The target was a TCTP domain-containing protein from Patella.

Target sequence: MLIFKDKVTGDELFSDANNMKLVDHIYYEVYGKVRTENTGIDESLLGSNPSAEEAQETACDGSVSGIDVVLANRLKPTGFDKKGFGTLIKDYFKKGIAALDDEGIPKEEIDEIKKRCGEKCKKLYSEYKEMEFWLGESQEPEGLIGISYYTGDTEVTMIFFKFGLNIEKF

Starting minibinder sequence: SLREQLERVLALLAEVIAGNPALVEQQARRVERIAEKIRERGGSDAEVAREVEDYVRAAMERRGDPPEAREYIELARRILQ

Co-folded model of the target and the binder:
Amino acid sequence: MLIFKDKVTGDELFSDANNMKLVDHIYYEVYGKVRTENTGIDESLLGSNPSAEEAQETACDGSVSGIDVVLANRLKPTGFDKKGFGTLIKDYFKKGIAALDDEGIPKEEIDEIKKRCGEKCKKLYSEYKEMEFWLGESQEPEGLIGISYYTGDTEVTMIFFKFGLNIEKF
Amino acid sequence: SLREQLERVLALLAEVIAGNPALVEQQARRVERIAEKIRERGGSDAEVAREVEDYVRAAMERRGDPPEAREYIELARRILQ
């Protein structure tokens, strides 16, 4: 099992419990789904240690709902105005590109990656109103920002930039 | 279709209205965006979209009483039918 942690804070952000794709050595697309679960029925479903997290994630009617990645990793919402989002994603792409030399990526491939990053950056910026933003459980302001958007009725894609991640194998 | 998408997001909003405030706000924003696209296309659906937005706004103002808020969302869903 692979766990992807915030390099700065150590927070768990996502794991290979979700399908994912590493795009251009720059960012992960993590494929999640909105779920609703009843927290009052956990002893027979989850084994001997129904976690305190399920008890802590209470809705007023005894159910818990949210994006599966957010629930599993206790991600916390945060916000940006459009200008702040533009600054964020430009910086994130710049950092991801800067790391490519250290990863041994051929220069010709880096040039192609830069072009695609420019296009993706513009697309994300233009779709700012459809984006939601996430921090790890600690809510540290220096933490890596996760970005989410809906790709279907309950289907969500979350973006986490590789430069900010530490991968631990368990 | 946009109208079917709007119905499905309203159904999710009704399901989650008593729960996580951040998720509730996300679904309300999705309703607004879909309704806006419908209004931009015009025609008879534009008035329906405005009514849906009004009911969702009423539901969001009443989140302190989830059963009442849910009733407004269900009214919005009936309008789409």

All structures and binding effects described here were predicted computationally, and none was measured in a laboratory.

## Round 1: R8Y

Arg8, in the binder's first helix, lay against the target's Asp153 and formed a salt bridge with it. With R8Y, the modelled interaction got weaker. The variant could not be placed reliably on the target, perhaps because neutral tyrosine cannot pair charges with the aspartate. The starting design remained the parent.

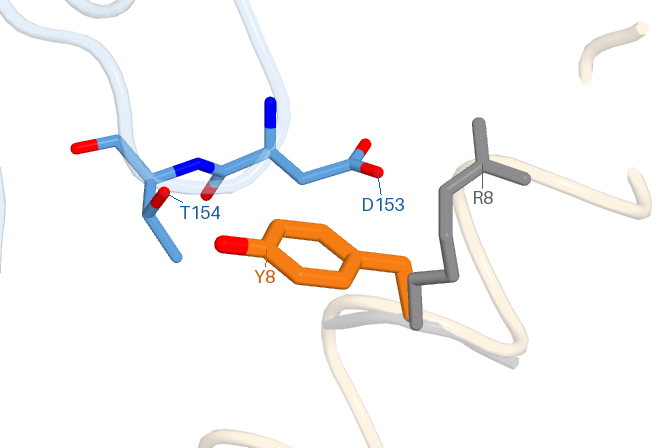
R8Y overlaid on the parent's pose near target Asp153 and Thr154, with the old side chain in gray, the new one in orange and target residues in blue. Each close-up shows one of several predicted models, with close polar atoms joined by dashes; the text goes by what most predictions agree on, which may be fewer bonds.

## Round 2: R30L

R30L replaced an arginine in the binder's second helix that rested against target Tyr150 and hydrogen-bonded to the backbone of target Gly152 and Asp153. Predicted affinity decreased, and Arg30 was kept. No dependable binding mode emerged. Leucine can sit against an aromatic ring, but its side chain donates no hydrogen bonds, so the hold on this target loop was probably lost.

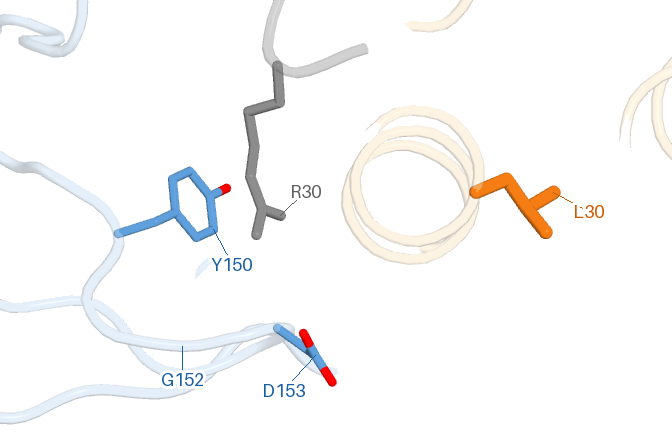
R30L overlaid on the parent's pose, with target Tyr150, Gly152 and Asp153.

## Round 3: Q26N

The binder's Gln26, in helix 2, touched target Glu132 and hydrogen-bonded to target Tyr150. The Q26N variant was predicted to bind more weakly and was dropped. Its contacts were uncertain. Asparagine retains the amide but may have presented it in a geometry that did not suit these partners.

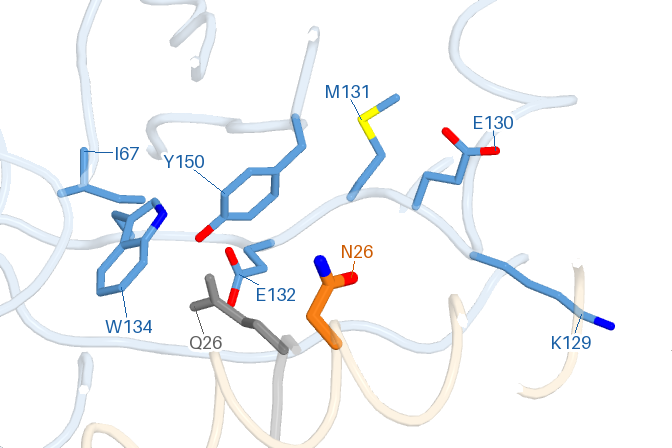
Q26N among target residues including Glu132, Trp134 and Tyr150.

## Round 4: V16N

V16N changed a valine in binder helix 1 that leaned against target Ser65. The modelled interaction weakened, so valine stayed. No trustworthy complex was obtained, though a compact nonpolar group may suit this contact better than an amide, which is costly to remove from water.

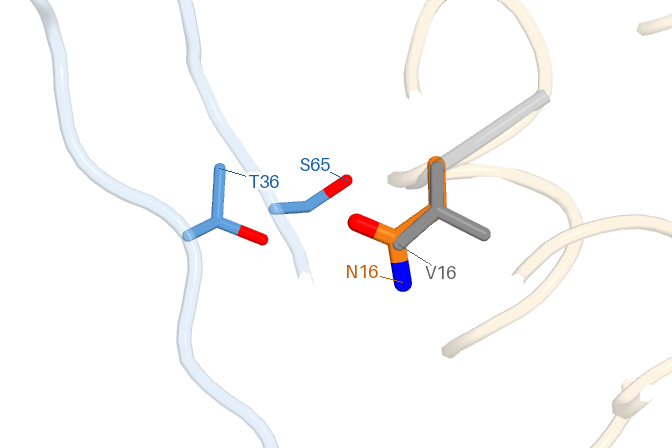
V16N superimposed on the parent's pose beside target Thr36 and Ser65.

## Round 5: E15M

Glu15, in binder helix 1, only grazed target Thr36. The E15M substitution decreased predicted affinity and was discarded. The variant's position on the target was unresolved, and so marginal an original contact does not explain the loss.

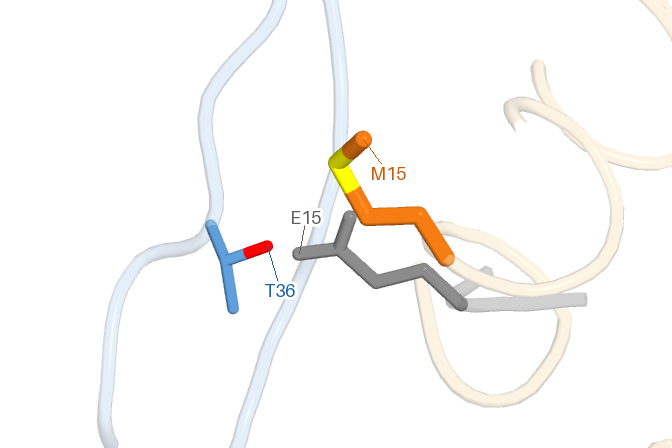
E15M next to target Thr36.

## Round 6: R8K

R8K put lysine in place of the binder arginine that was salt-bridged to target Asp153. Binding was predicted to be weaker, and the parent was unchanged. The variant had no well-defined bound arrangement. Positive charge alone was apparently insufficient, which suggests a role for arginine's longer reach or its flat guanidinium group.

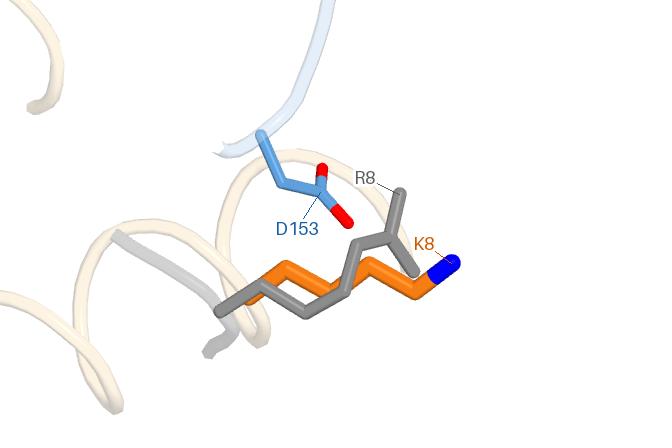
R8K next to target Asp153.

## Round 7: Q27D

The binder's Gln27, in helix 2, hydrogen-bonded to target Tyr150. Q27D made the modelled interaction weaker and was not adopted. The new contacts could not be established. Aspartate may have been too short to keep the bond, and its charge may have been unwelcome on a surface that included target Glu132 and Asp153.

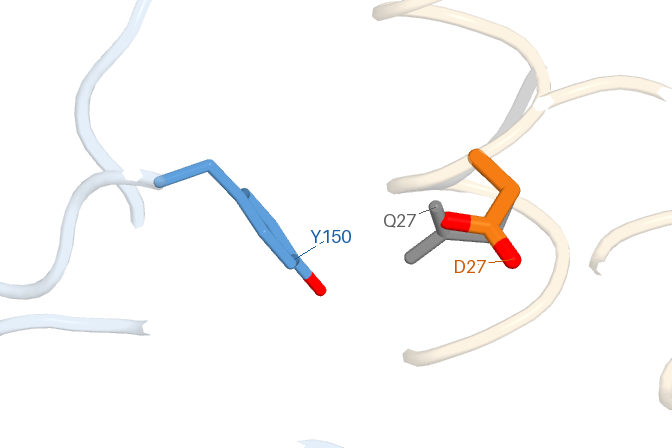
Q27D overlaid on the parent's pose beside target Tyr150.

## Round 8: R8L

R8L introduced a nonpolar side chain where the binder's Arg8 paired with target Asp153. Predicted affinity fell, and arginine was retained. The model gave no reliable placement. Tyrosine, lysine and leucine all lack the guanidinium group, making its pairing with the carboxylate the likeliest common explanation.

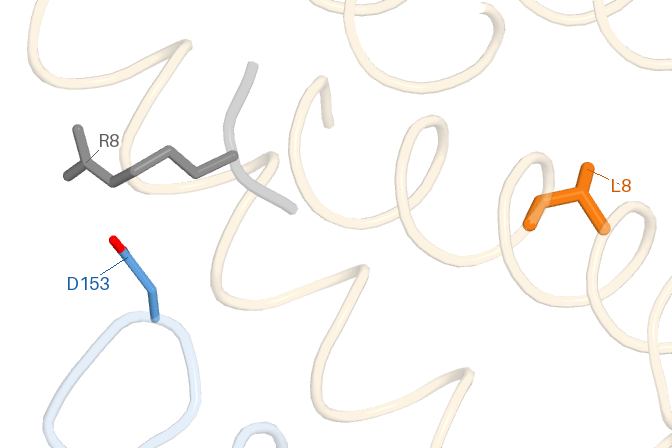
R8L superimposed on the parent's pose near target Asp153.

## Round 9: R29Y

Arg29, in binder helix 2, formed a salt bridge with target Glu132. After R29Y, the design was predicted to bind more weakly, so the parent stood. How the variant would dock was unclear. The probable cost was the removal of a positive partner for the glutamate.

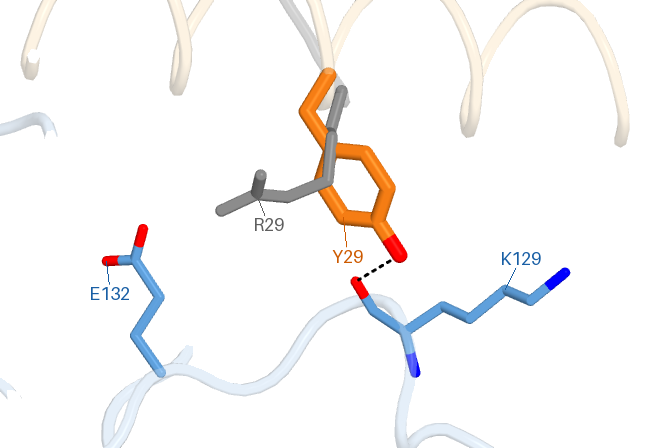
R29Y with target Lys129 and Glu132.

## Round 10: Q27L

Q27L exchanged the binder glutamine that hydrogen-bonded to target Tyr150 for a nonpolar residue of similar size. The modelled interaction became weaker, and Gln27 stayed. No convincing bound structure was found. Taken with Q27D, this suggested that the position needed a polar group with enough reach to bond to the tyrosine.

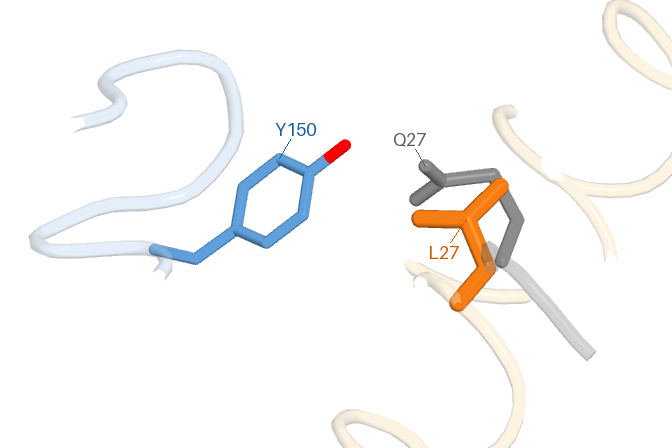
Q27L overlaid on the parent's pose next to target Tyr150.

## Round 11: L23H

The binder's Leu23, in helix 2, nestled against Val34, Ser65 and Gly66 on the target's strands. Predicted affinity decreased with L23H, which was set aside. The histidine's contacts remained uncertain, but its flat, polar ring probably matched this patch less well than leucine's hydrophobic branches.

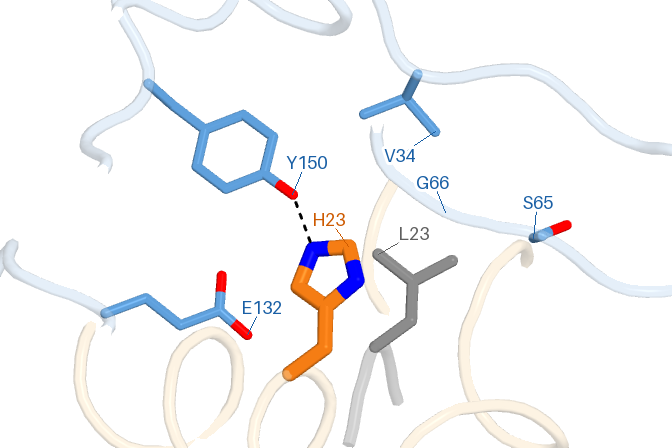
L23H among target residues including Val34, Ser65 and Gly66.

## Round 12: Q26S

Q26S placed a small hydroxyl side chain where the binder's Gln26 touched target Glu132 and hydrogen-bonded to target Tyr150. The variant was predicted to bind far more tightly and became the parent.

Ser26 hydrogen-bonded to both Glu132 and Tyr150, and the binder shifted on the target. Binder Glu15 settled against target Thr36, binder Asn20 gained a hydrogen bond to the backbone of target Ser65, and binder Ala22 lost its close contact with target Pro77. Since asparagine had lowered predicted affinity, shortening alone was an unlikely explanation. The compact hydroxyl probably satisfied both polar partners while leaving room for the binder to reseat.

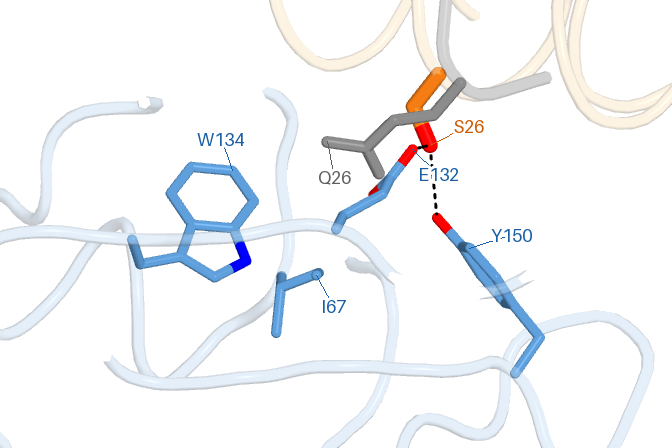
Q26S with target Ile67, Glu132, Trp134 and Tyr150.

## Round 13: S26R

S26R replaced the new parent's serine, which bonded to target Glu132 and Tyr150, with a long, positive side chain. The modelled interaction got much weaker, and Ser26 was kept. The variant could not be positioned with any certainty. Although arginine could in principle pair with the glutamate, it was probably too bulky for this site.

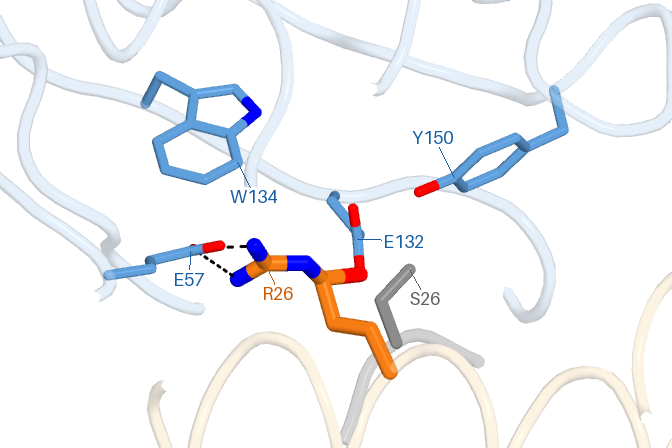
S26R with target Glu57, Glu132, Trp134 and Tyr150.

## Round 14: A18G

Ala18, in the loop between the binder's first two helices, made only glancing contact with target Asp61. A18G increased predicted affinity and was carried forward with Q26S. Gly18 had no persistent contact with the target, so contacts do not account for the gain. Glycine may have let the loop adopt a more comfortable backbone conformation.

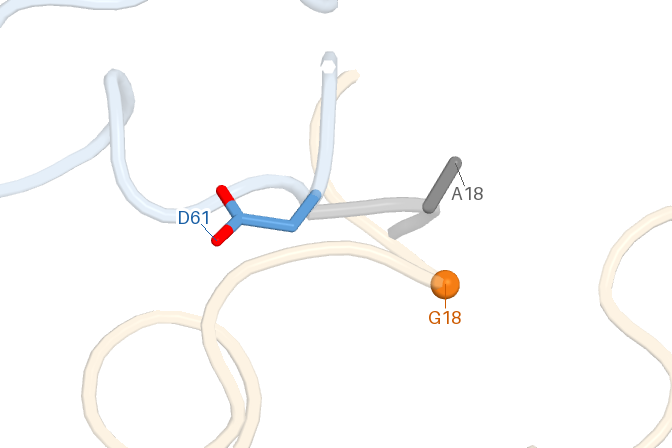
A18G near target Asp61.

## Round 15: A22V

A22V enlarged an alanine in binder helix 2 that just brushed target Pro77 in the parent. The modelled interaction grew stronger, and the substitution was kept. Val22 sat against both Pro77 and Trp134 of the target. Its branched nonpolar side chain likely filled space beside these rings, restoring the proline contact that had loosened with Q26S.

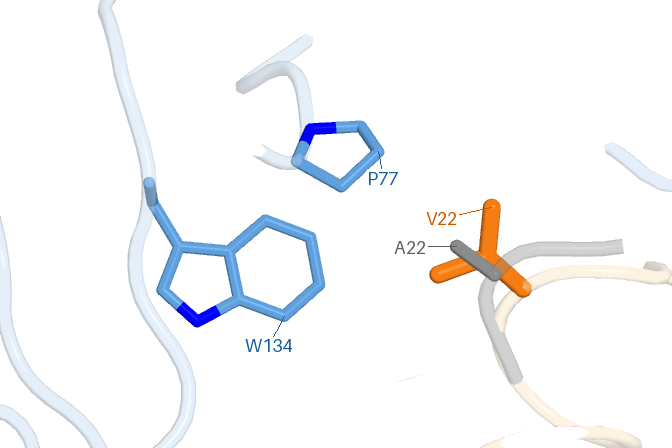
A22V with target Pro77 and Trp134.

## Final design and target preferences

The best design combined A18G, A22V and Q26S. It was predicted to bind far more tightly than the starting design, and its interface was modelled with confidence.

Final sequence: SLREQLERVLALLAEVIGGNPVLVESQARRVERIAEKIRERGGSDAEVAREVEDYVRAAMERRGDPPEAREYIELARRILQ

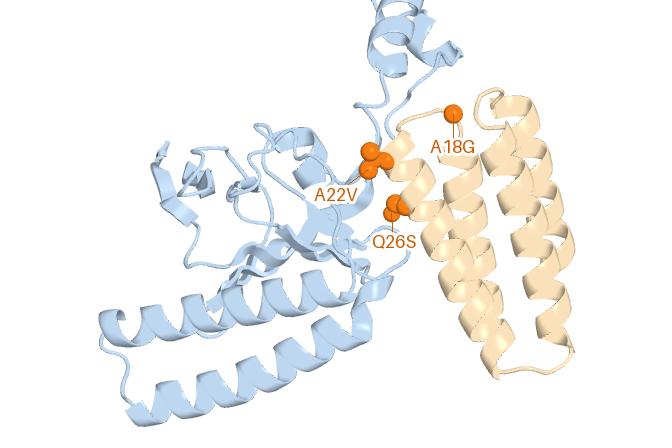
The final complex, with the target in pale blue, the binder in pale orange and the side chains that differ from the start as orange spheres.

The predictions favored an interface carried mainly by binder helix 2. Its early positions suited aliphatic side chains, with Val22 against target Pro77 and Trp134, and Leu23 against target Val34, Ser65 and Gly66. Next came neutral polar groups: a small Ser26 bonded to target Glu132 and Tyr150, and a longer Gln27 also reached Tyr150.

Arginines were favored around the target's acidic residues. Binder Arg8 paired with target Asp153, binder Arg29 paired with target Glu132, and binder Arg30 lay on target Tyr150 while bonding to the backbone of Gly152 and Asp153. Binder Arg33 touched target Lys129 and Glu130, and binder Lys37 formed a salt bridge with that glutamate, although neither position was varied. Elsewhere, the predictions preferred binder Glu15, which ended up hydrogen-bonded to target Thr36, along with Val16 and a glycine at loop position 18. The binder's nearby Asn20, also never varied, held the backbone of target Ser65.

The predictions argued against replacing binder Arg8, even with lysine, or giving up the arginines at 29 and 30. They also disfavored methionine at 15, the polar replacements tried at 16 and 23, amides or a bulky arginine at 26, and aspartate or leucine at 27.